# Substitutions in a nanobody against a snake venom snaclec

An aspartate stood out at this site, a negative charge beside a helical stretch of valine, leucine and phenylalanine side chains. It belonged to the target, the beta subunit of the snaclec GPIb-binding protein from Bothrops jararaca.

Target sequence: DCPSDWSPYGGHCYKLFKQRMNWADAENLCAQQRKESHLVSFHSSEEVDFLVLLTFPILGPDLYWTGLSNIWNGCSFEWSDGTKVNYNAWASESECVASKTTDNQWWSFPCTRLQYFVCEFQA

The binder was a nanobody (VHH), which started as: EVQLVESGGGLVQPGRSLTLSCAASGFTLSDFLTGWYRQAPGKQRELVAAILRSATLYADSVKGRFTISRDNAKNSIYLQMNSLRPEDTALYYCAAWDPTTNAEYWGQGTQVTVSS

Here is the predicted structure of the unmutated complex.
């Protein structure tokens, strides 16, 4: 069962936090709430509908941090001649993903941006 | 013209049940975030239950006692309220929100009073 101020769905517990924080601080706050609590992850359209119900009545049309970021995982770049990439000159910082309360479409922003957030843990 | 009309409120004794109904006209509820809110005198309006497609959400104070449902054929939502308590006394509103236009619609409210 979920704590009284957390909402249950799909064997997990969720809570919207009405404080704006950068991504890292939001993730740390989730971890402070409960062991193994993290920023929310989405795995089905039914889950996204539930997150709309959880967030929109409180925030109106707005954004909230999810657990998704591009901090150097998933893709490797290669030079076409096969040499390794050992020099970087990226113009942009790491990006973090927020979800829109109205339709849960994902938007990427610098991870330093302050956003509301949703924490999740497995019940 | 867009309207939401609530019905089913009344005076009931603690422990009894009521069903609230909300009929929509002028739009199709099935695509909207819809739900029930309540406001007791001197209190802020609070969400009681909401439904979007197959997902539902309930306030902690009503979980296990209240059930929201939707009947698309009747273009209506319902709130089944079981095991009513005096603290459930409030004016209950039906509300709908159109995610594409950000339009918000509210009914006039129906009074529920739980008292001996």
């Amino acid at each position: 069962d979920c704590p009284s101020d957390w909402s249950p769905y799909g064997g997990h517990c969720y809570k919207l936090f009405k404080q704006r924080m950068n991504w890292a601080d939001a993730e740390n706050l989730c971890a402070q709430q409960r062991k193994e609590s993290h920023l929310v992850s989405f795995h089905s359209s039914e889950e996204v509908d539930f997150l709309v119900l959880l967030t929109f009545p409180i925030l109106g049309p707005d954004l909230y941090w999810t657990g998704l970021s591009n901090i150097w995982n998933g893709c490797s770049f290669e030079w076409s001649d096969g040499t390794k990439v050992n020099y970087n000159a990226w113009a942009s910082e790491s990006e973090c993903v927020a979800s829109k309360t109205t339709d849960n479409q994902w938007w990427s922003f610098p991870c330093t941006r302050l956003q509301y957030f949703v924490c999740e843990f497995q019940a | 013209e867009v309207q939401l009309v609530e019905s089913g409120g009344g005076l009931v004794q603690p422990g009894r049940s009521l069903t609230l109904s909300c009929a929509a006209s002028g739009f199709t509820l099935s695509d909207f975030l819809t739900g029930w809110y309540r406001q007791a005198p001197g209190k802020q309006r609070e969400l009681v239950a909401a439904i979007l497609r197959s997902a539902t959400l309930y306030a902690d104070s009503v979980k296990g006692r209240f059930t929201i449902s939707r009947d698309n054929a009747k273009n209506s939502i319902y709130l089944q309220m079981n095991s009513l308590r005096p603290e459930d006394t409030a004016l209950y509103y039906c509300a709908a929100w159109d995610p594409t236009t950000n339009a918000e619609y509210w009914g006039q409210g129906t009074q529920v009073t739980v008292s001996s």

All structures and effects on binding described here were computational predictions, and none was measured. Each variant was built on the best design so far, the incumbent, and compared with it. Numbering ran sequentially along each chain, without an antibody scheme.

In the starting model, the binder's CDR2 lay across target D49, F50, V52, L53 and L54, while CDR1 and CDR3 met at target F56. Framework residue D60 reached target S4 and D5.

## W97L

Binder W97, in CDR3, rested against target F56 and T102. Replacing it with leucine seemed inconsequential for predicted binding, and the starting design remained the incumbent.

The leucine kept target F56 but no longer reached T102, while binder P99 settled against F56. A smaller hydrophobic side chain was apparently enough here.

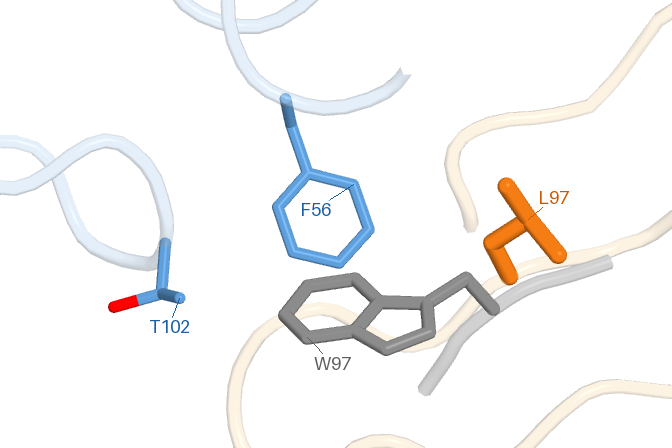
W97L is shown with target F56 and T102, with the old side chain in gray, the new one in orange and target residues in blue. The close-ups each come from a single predicted structure, whose polar contacts are dashed; only those that persist from model to model count as bonds in the text.

## L52F+A55P+W97L+P99I

In CDR2, binder L52 touched target D49, V52 and L53, and binder A55 touched target D49 and F50. In CDR3, W97 lay against target F56 and T102, and P99 only grazed T102. This variant brought a predicted gain in affinity and became the incumbent, carrying all four substitutions forward.

Binder F52 kept the leucine's partners, and P55 added target Y9 and L53. Binder L97 held target F56, while I99 spread over target V52, F56 and T102. In the framework, D60 gained a hydrogen bond to target S4 but neared the like charge of target D5, and L47 left target P57. Fuller coverage of the hydrophobic patch probably helped, although no single substitution could be credited.

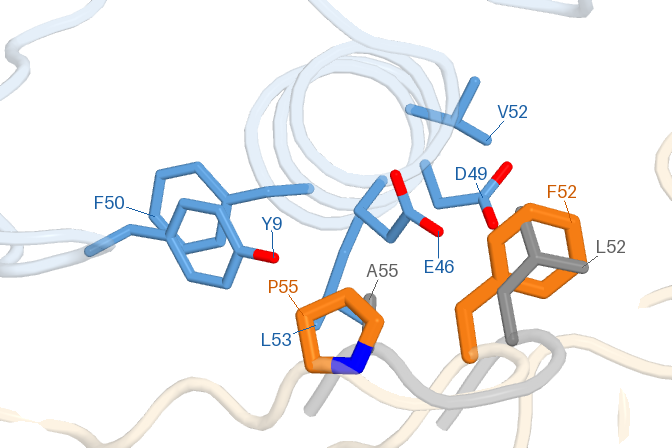
A55P and L52F are shown with target Y9, E46, D49, F50, V52 and L53.

## R53K+P55A+L97E+N102G

Binder R53 formed a salt bridge with target D49, and P55 met target Y9, D49, F50 and L53. Binder L97 and N102 touched target F56 and P61, respectively. With the incumbent as the point of comparison, the predicted outcome was a loss, and the variant was dropped.

The lysine preserved the salt bridge, but the alanine gave up target Y9 and L53, and the glycine left target P61. The glutamate placed a charge against the nonpolar ring of target F56. Either thinner packing or the cost of stripping water from that charge could have contributed.

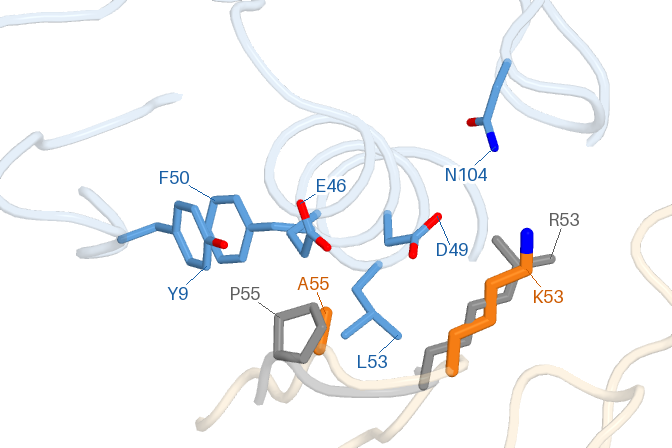
P55A and R53K are shown with target Y9, E46, D49, F50, L53 and N104.

## A103E

Binder A103, in CDR3, had no lasting contact with the target. After the change to glutamate, the binder showed predicted parity with the incumbent, which stayed in place.

The glutamate found no partner either, so its charge was probably tolerated because it lay outside the interface.

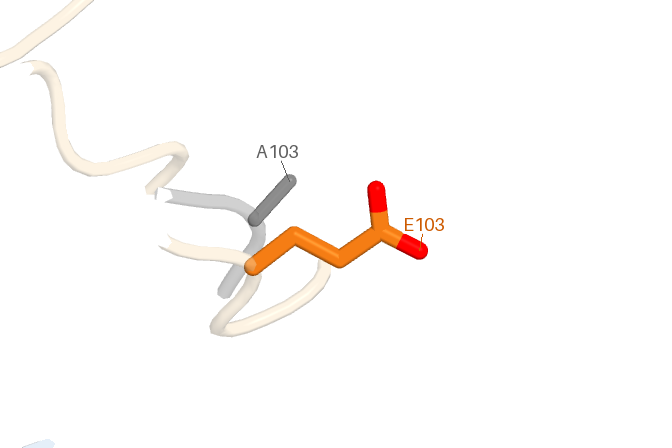
A103E is shown, with no target residue close enough to draw.

## F52R

Binder F52 lay against target D49, V52 and L53. Exchanging it for arginine had a large consequence: predicted binding became far worse, and the phenylalanine stayed.

This variant could not be placed reliably on the target, so there were no contacts to interpret. Although arginine might seem a natural partner for target D49, its charged group would plausibly have suited the adjoining valine and leucine poorly.

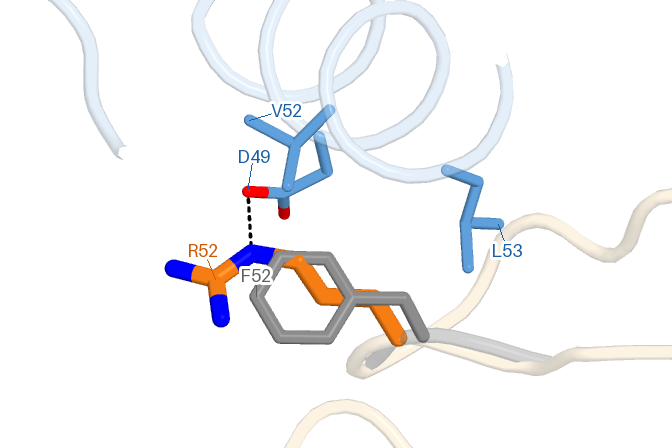
F52R is shown with target D49, V52 and L53.

## T101S

Binder T101, in CDR3, made no consistent contact with the target. Placed in the incumbent, serine appeared to make no difference to predicted binding and was not kept.

The serine also stayed clear of the target, so the missing methyl group probably had little role. Binder D60 lost its hydrogen bond to target S4 without evident cost.

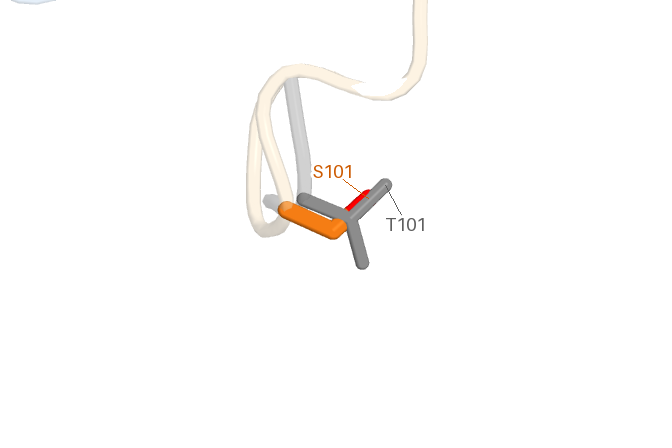
T101S is shown, with no target residue near enough to include.

## R53K

Binder R53 leaned on target D49 and paired with its charge. The lysine variant gave predicted parity in affinity, and the incumbent kept its arginine.

Lysine reproduced both the packing and the salt bridge, suggesting that either positive side chain could serve. This also made R53K an unlikely sole cause of the loss seen with R53K+P55A+L97E+N102G.

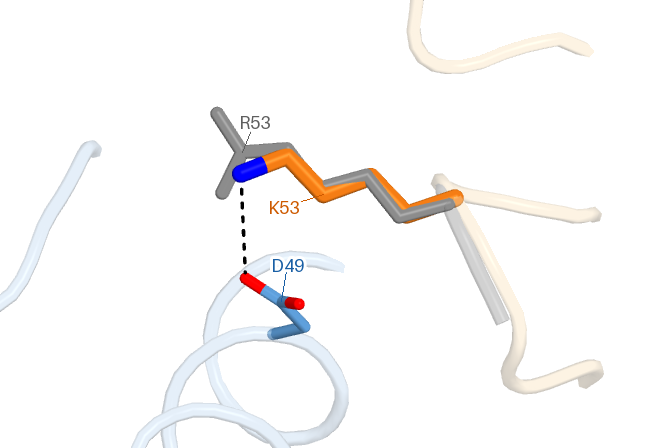
R53K is shown with target D49.

## T56F

Binder T56, in CDR2, only brushed target F50 and L53. Set against the incumbent, the computed outcome for phenylalanine was a wash, and it was not adopted.

The new ring made the same glancing contacts. Lying near a hydrophobic patch was apparently of little use when the added bulk did not settle onto it.

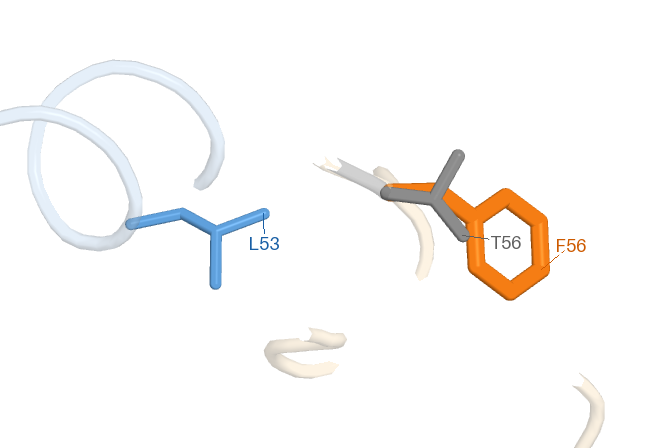
Binder substitution T56F is shown with target L53.

## R53T

Binder R53, the salt-bridge partner of target D49, was next replaced with a short, neutral threonine. After this substitution, the binder showed a predicted loss in affinity relative to the incumbent, and arginine was retained.

Threonine still touched target D49 and formed a hydrogen bond to it, but the charge pairing was gone. Elsewhere, binder L33 lost target V52 and binder D60 lost its hydrogen bonds, while binder K63 gained one to the backbone of target S4. Since lysine had been tolerated, the likely requirement was a long, positively charged side chain.

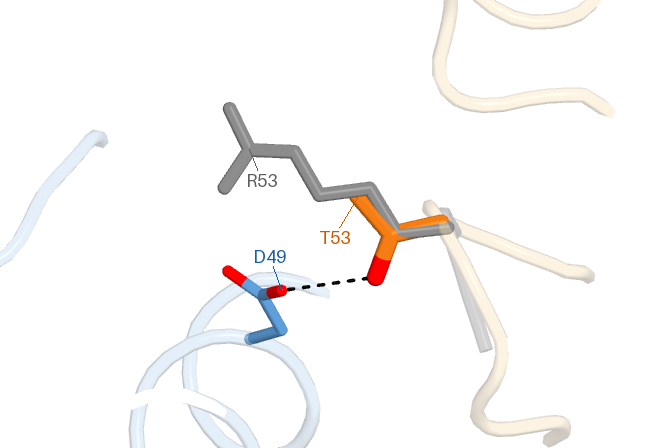
R53T is shown with target D49.

## I51V

Binder I51, in CDR2, made only marginal contact with target L53. When it was shortened to valine, predicted binding held, and the incumbent was unchanged.

The valine was just as peripheral. Binder L33 slipped off target V52 and binder P55 off target L53, which suggested that those particular contacts were dispensable.

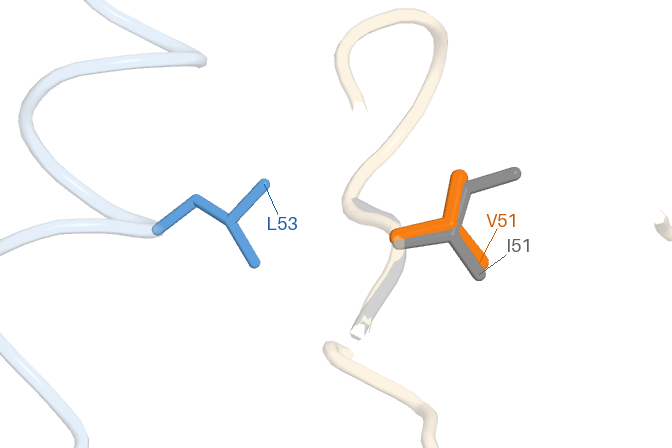
I51V is shown with target L53.

## N102A

Binder N102, in CDR3, sat against target P61. Alanine in its place seemed neutral for predicted binding and was not carried forward.

The alanine still reached target P61. That contact probably depended on simple packing, with no need for the asparagine's amide.

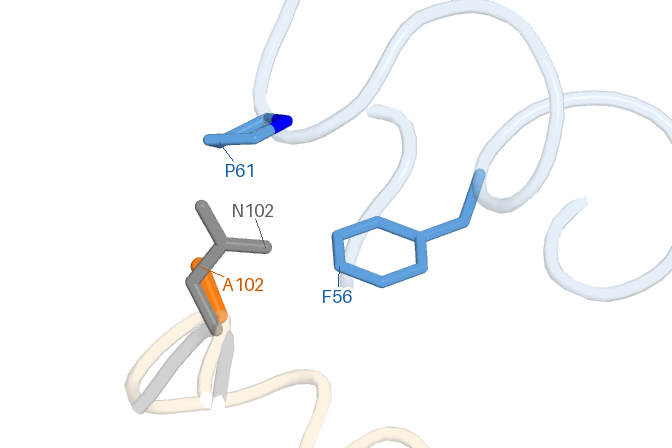
N102A is shown with target F56 and P61.

## F52N

Binder F52, whose ring covered target D49, V52 and L53, was changed to asparagine. The variant produced a large predicted loss in affinity and was discarded.

Asparagine formed a hydrogen bond to the backbone of target D49 and still touched L53, but it lost target V52. Binder P55 came away from target L53, and the framework contacts rearranged. A new hydrogen bond apparently could not repay the loss of a broad nonpolar surface against the helix.

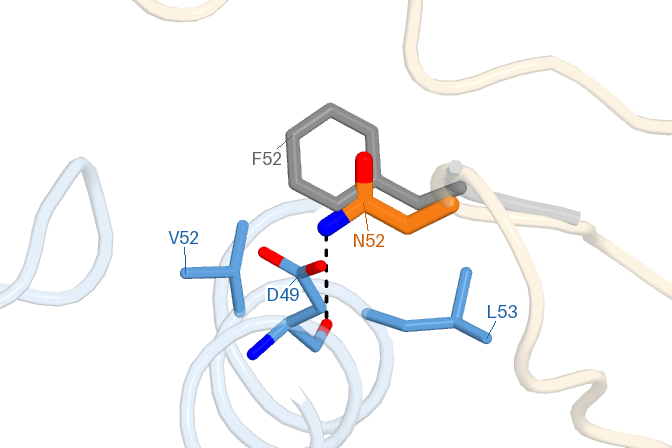
F52N is shown with target D49, V52 and L53.

## F52Y

Tyrosine added a hydroxyl to binder F52, beside target D49, V52 and L53. Compared with the incumbent, the predicted result was a draw, and phenylalanine remained.

The tyrosine kept the same partners, although binder I99 lost touch with target V52. Taken with the arginine and asparagine variants, this suggested that the position accepted a polar group as long as a substantial hydrophobic body remained.

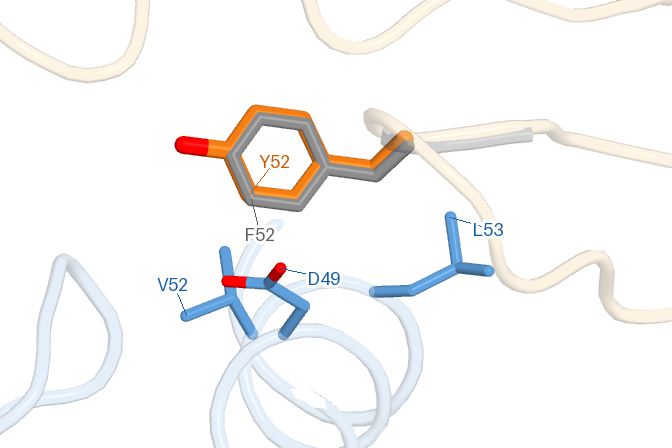
F52Y is shown with target D49, V52 and L53.

## L33V+L97Q+I99P+N102L

Binder L33, in CDR1, contacted target V52, L53, F56 and P57. In CDR3, L97 met target F56, I99 met target V52, F56 and T102, and N102 met target P61. After all four substitutions, the binder's predicted affinity was level with the incumbent's, and none was kept.

The valine only skimmed the leucine's former partners. The glutamine and proline preserved the contacts at their positions, and binder L102 added target F56 while keeping P61. Looser packing in CDR1 may have been offset in CDR3, but the individual effects could not be separated.

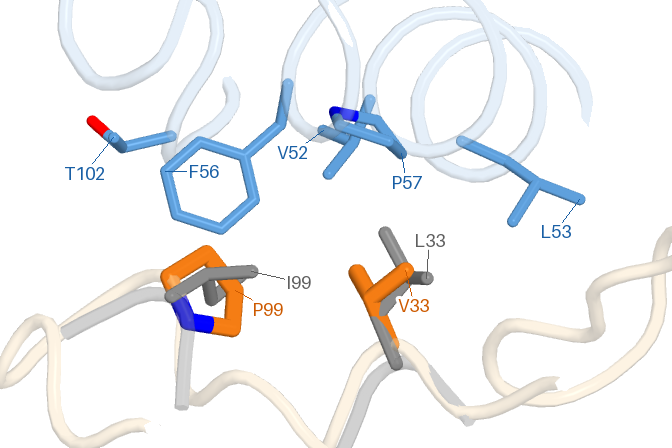
L33V and I99P are shown with target V52, L53, F56, P57 and T102.

## L33I

Binder L33, nestled against target V52, L53, F56 and P57, was swapped for its isomer. With isoleucine there, predicted binding improved slightly, and the variant became the incumbent.

Isoleucine touched the same target residues, while binder P55 lost target L53, so the contacts did not explain the gain. Branching closer to the backbone may have given a slightly better fit while retaining more reach than valine.

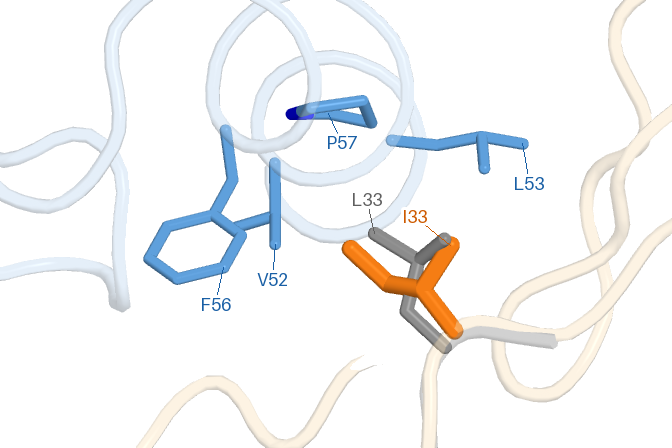
L33I is shown with target V52, L53, F56 and P57.

## F32L

Binder F32, in CDR1, had no persistent contact with the target. Placed in the new incumbent, leucine seemed slightly favorable to predicted binding and was kept.

The leucine did not engage the target either. An indirect effect on the loop that carried binder I33 was possible, but the contacts offered no explanation.

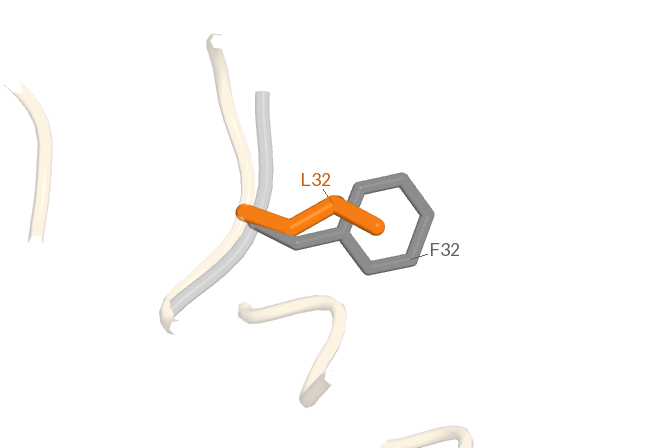
F32L is shown, with no target residue within drawing distance.

## The resulting design

The best design overall was F32L+L33I+L52F+A55P+W97L+P99I: EVQLVESGGGLVQPGRSLTLSCAASGFTLSDLITGWYRQAPGKQRELVAAIFRSPTLYADSVKGRFTISRDNAKNSIYLQMNSLRPEDTALYYCAALDITTNAEYWGQGTQVTVSS

It was predicted to bind far better than the starting design, although confidence in its modelled interface was only moderate.

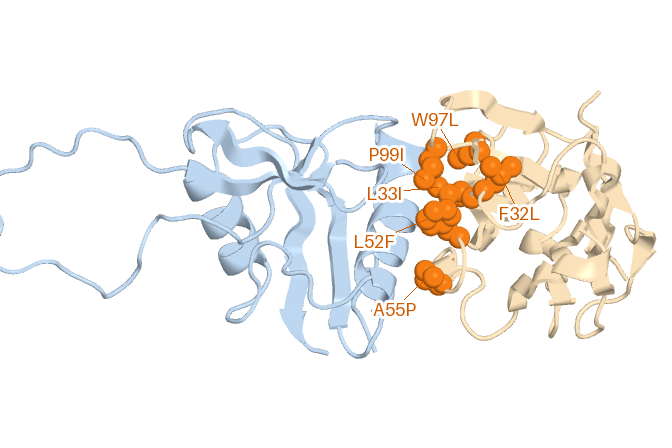
The whole final complex is shown with the target in pale blue, the binder in pale orange and the side chains that differ from the start as orange spheres.

## What this target wanted from a binder

The predictions favored hydrophobic coverage of the target's helical patch, with a positive charge beside it. The clearest preferences lay in CDR2. Binder position 52 suited an aromatic ring, phenylalanine or tyrosine, against target D49, V52 and L53. Binder position 53 suited arginine or lysine, paired with target D49.

Nonpolar side chains surrounded that pair in the final model. Binder I33, slightly preferred to leucine, covered target L53, F56 and P57. Binder P55 reached target Y9, D49 and F50, while binder L97 and I99 both met target F56, although the benefit of these three was seen only together with L52F. Binder L57 lay on target F50, L53 and L54, and framework D60 and K63 formed hydrogen bonds to the target backbone, but none of them was varied.

The predictions argued most strongly against arginine or a small polar residue at binder position 52, and also against trading the charge at 53 for a short neutral side chain. Trimming positions 55 and 102 while putting an acid at 97 was disfavored in combination. Single substitutions at binder positions 51, 56, 101, 102 and 103, on or beyond the rim of the interface, were tolerated but offered no predicted gain.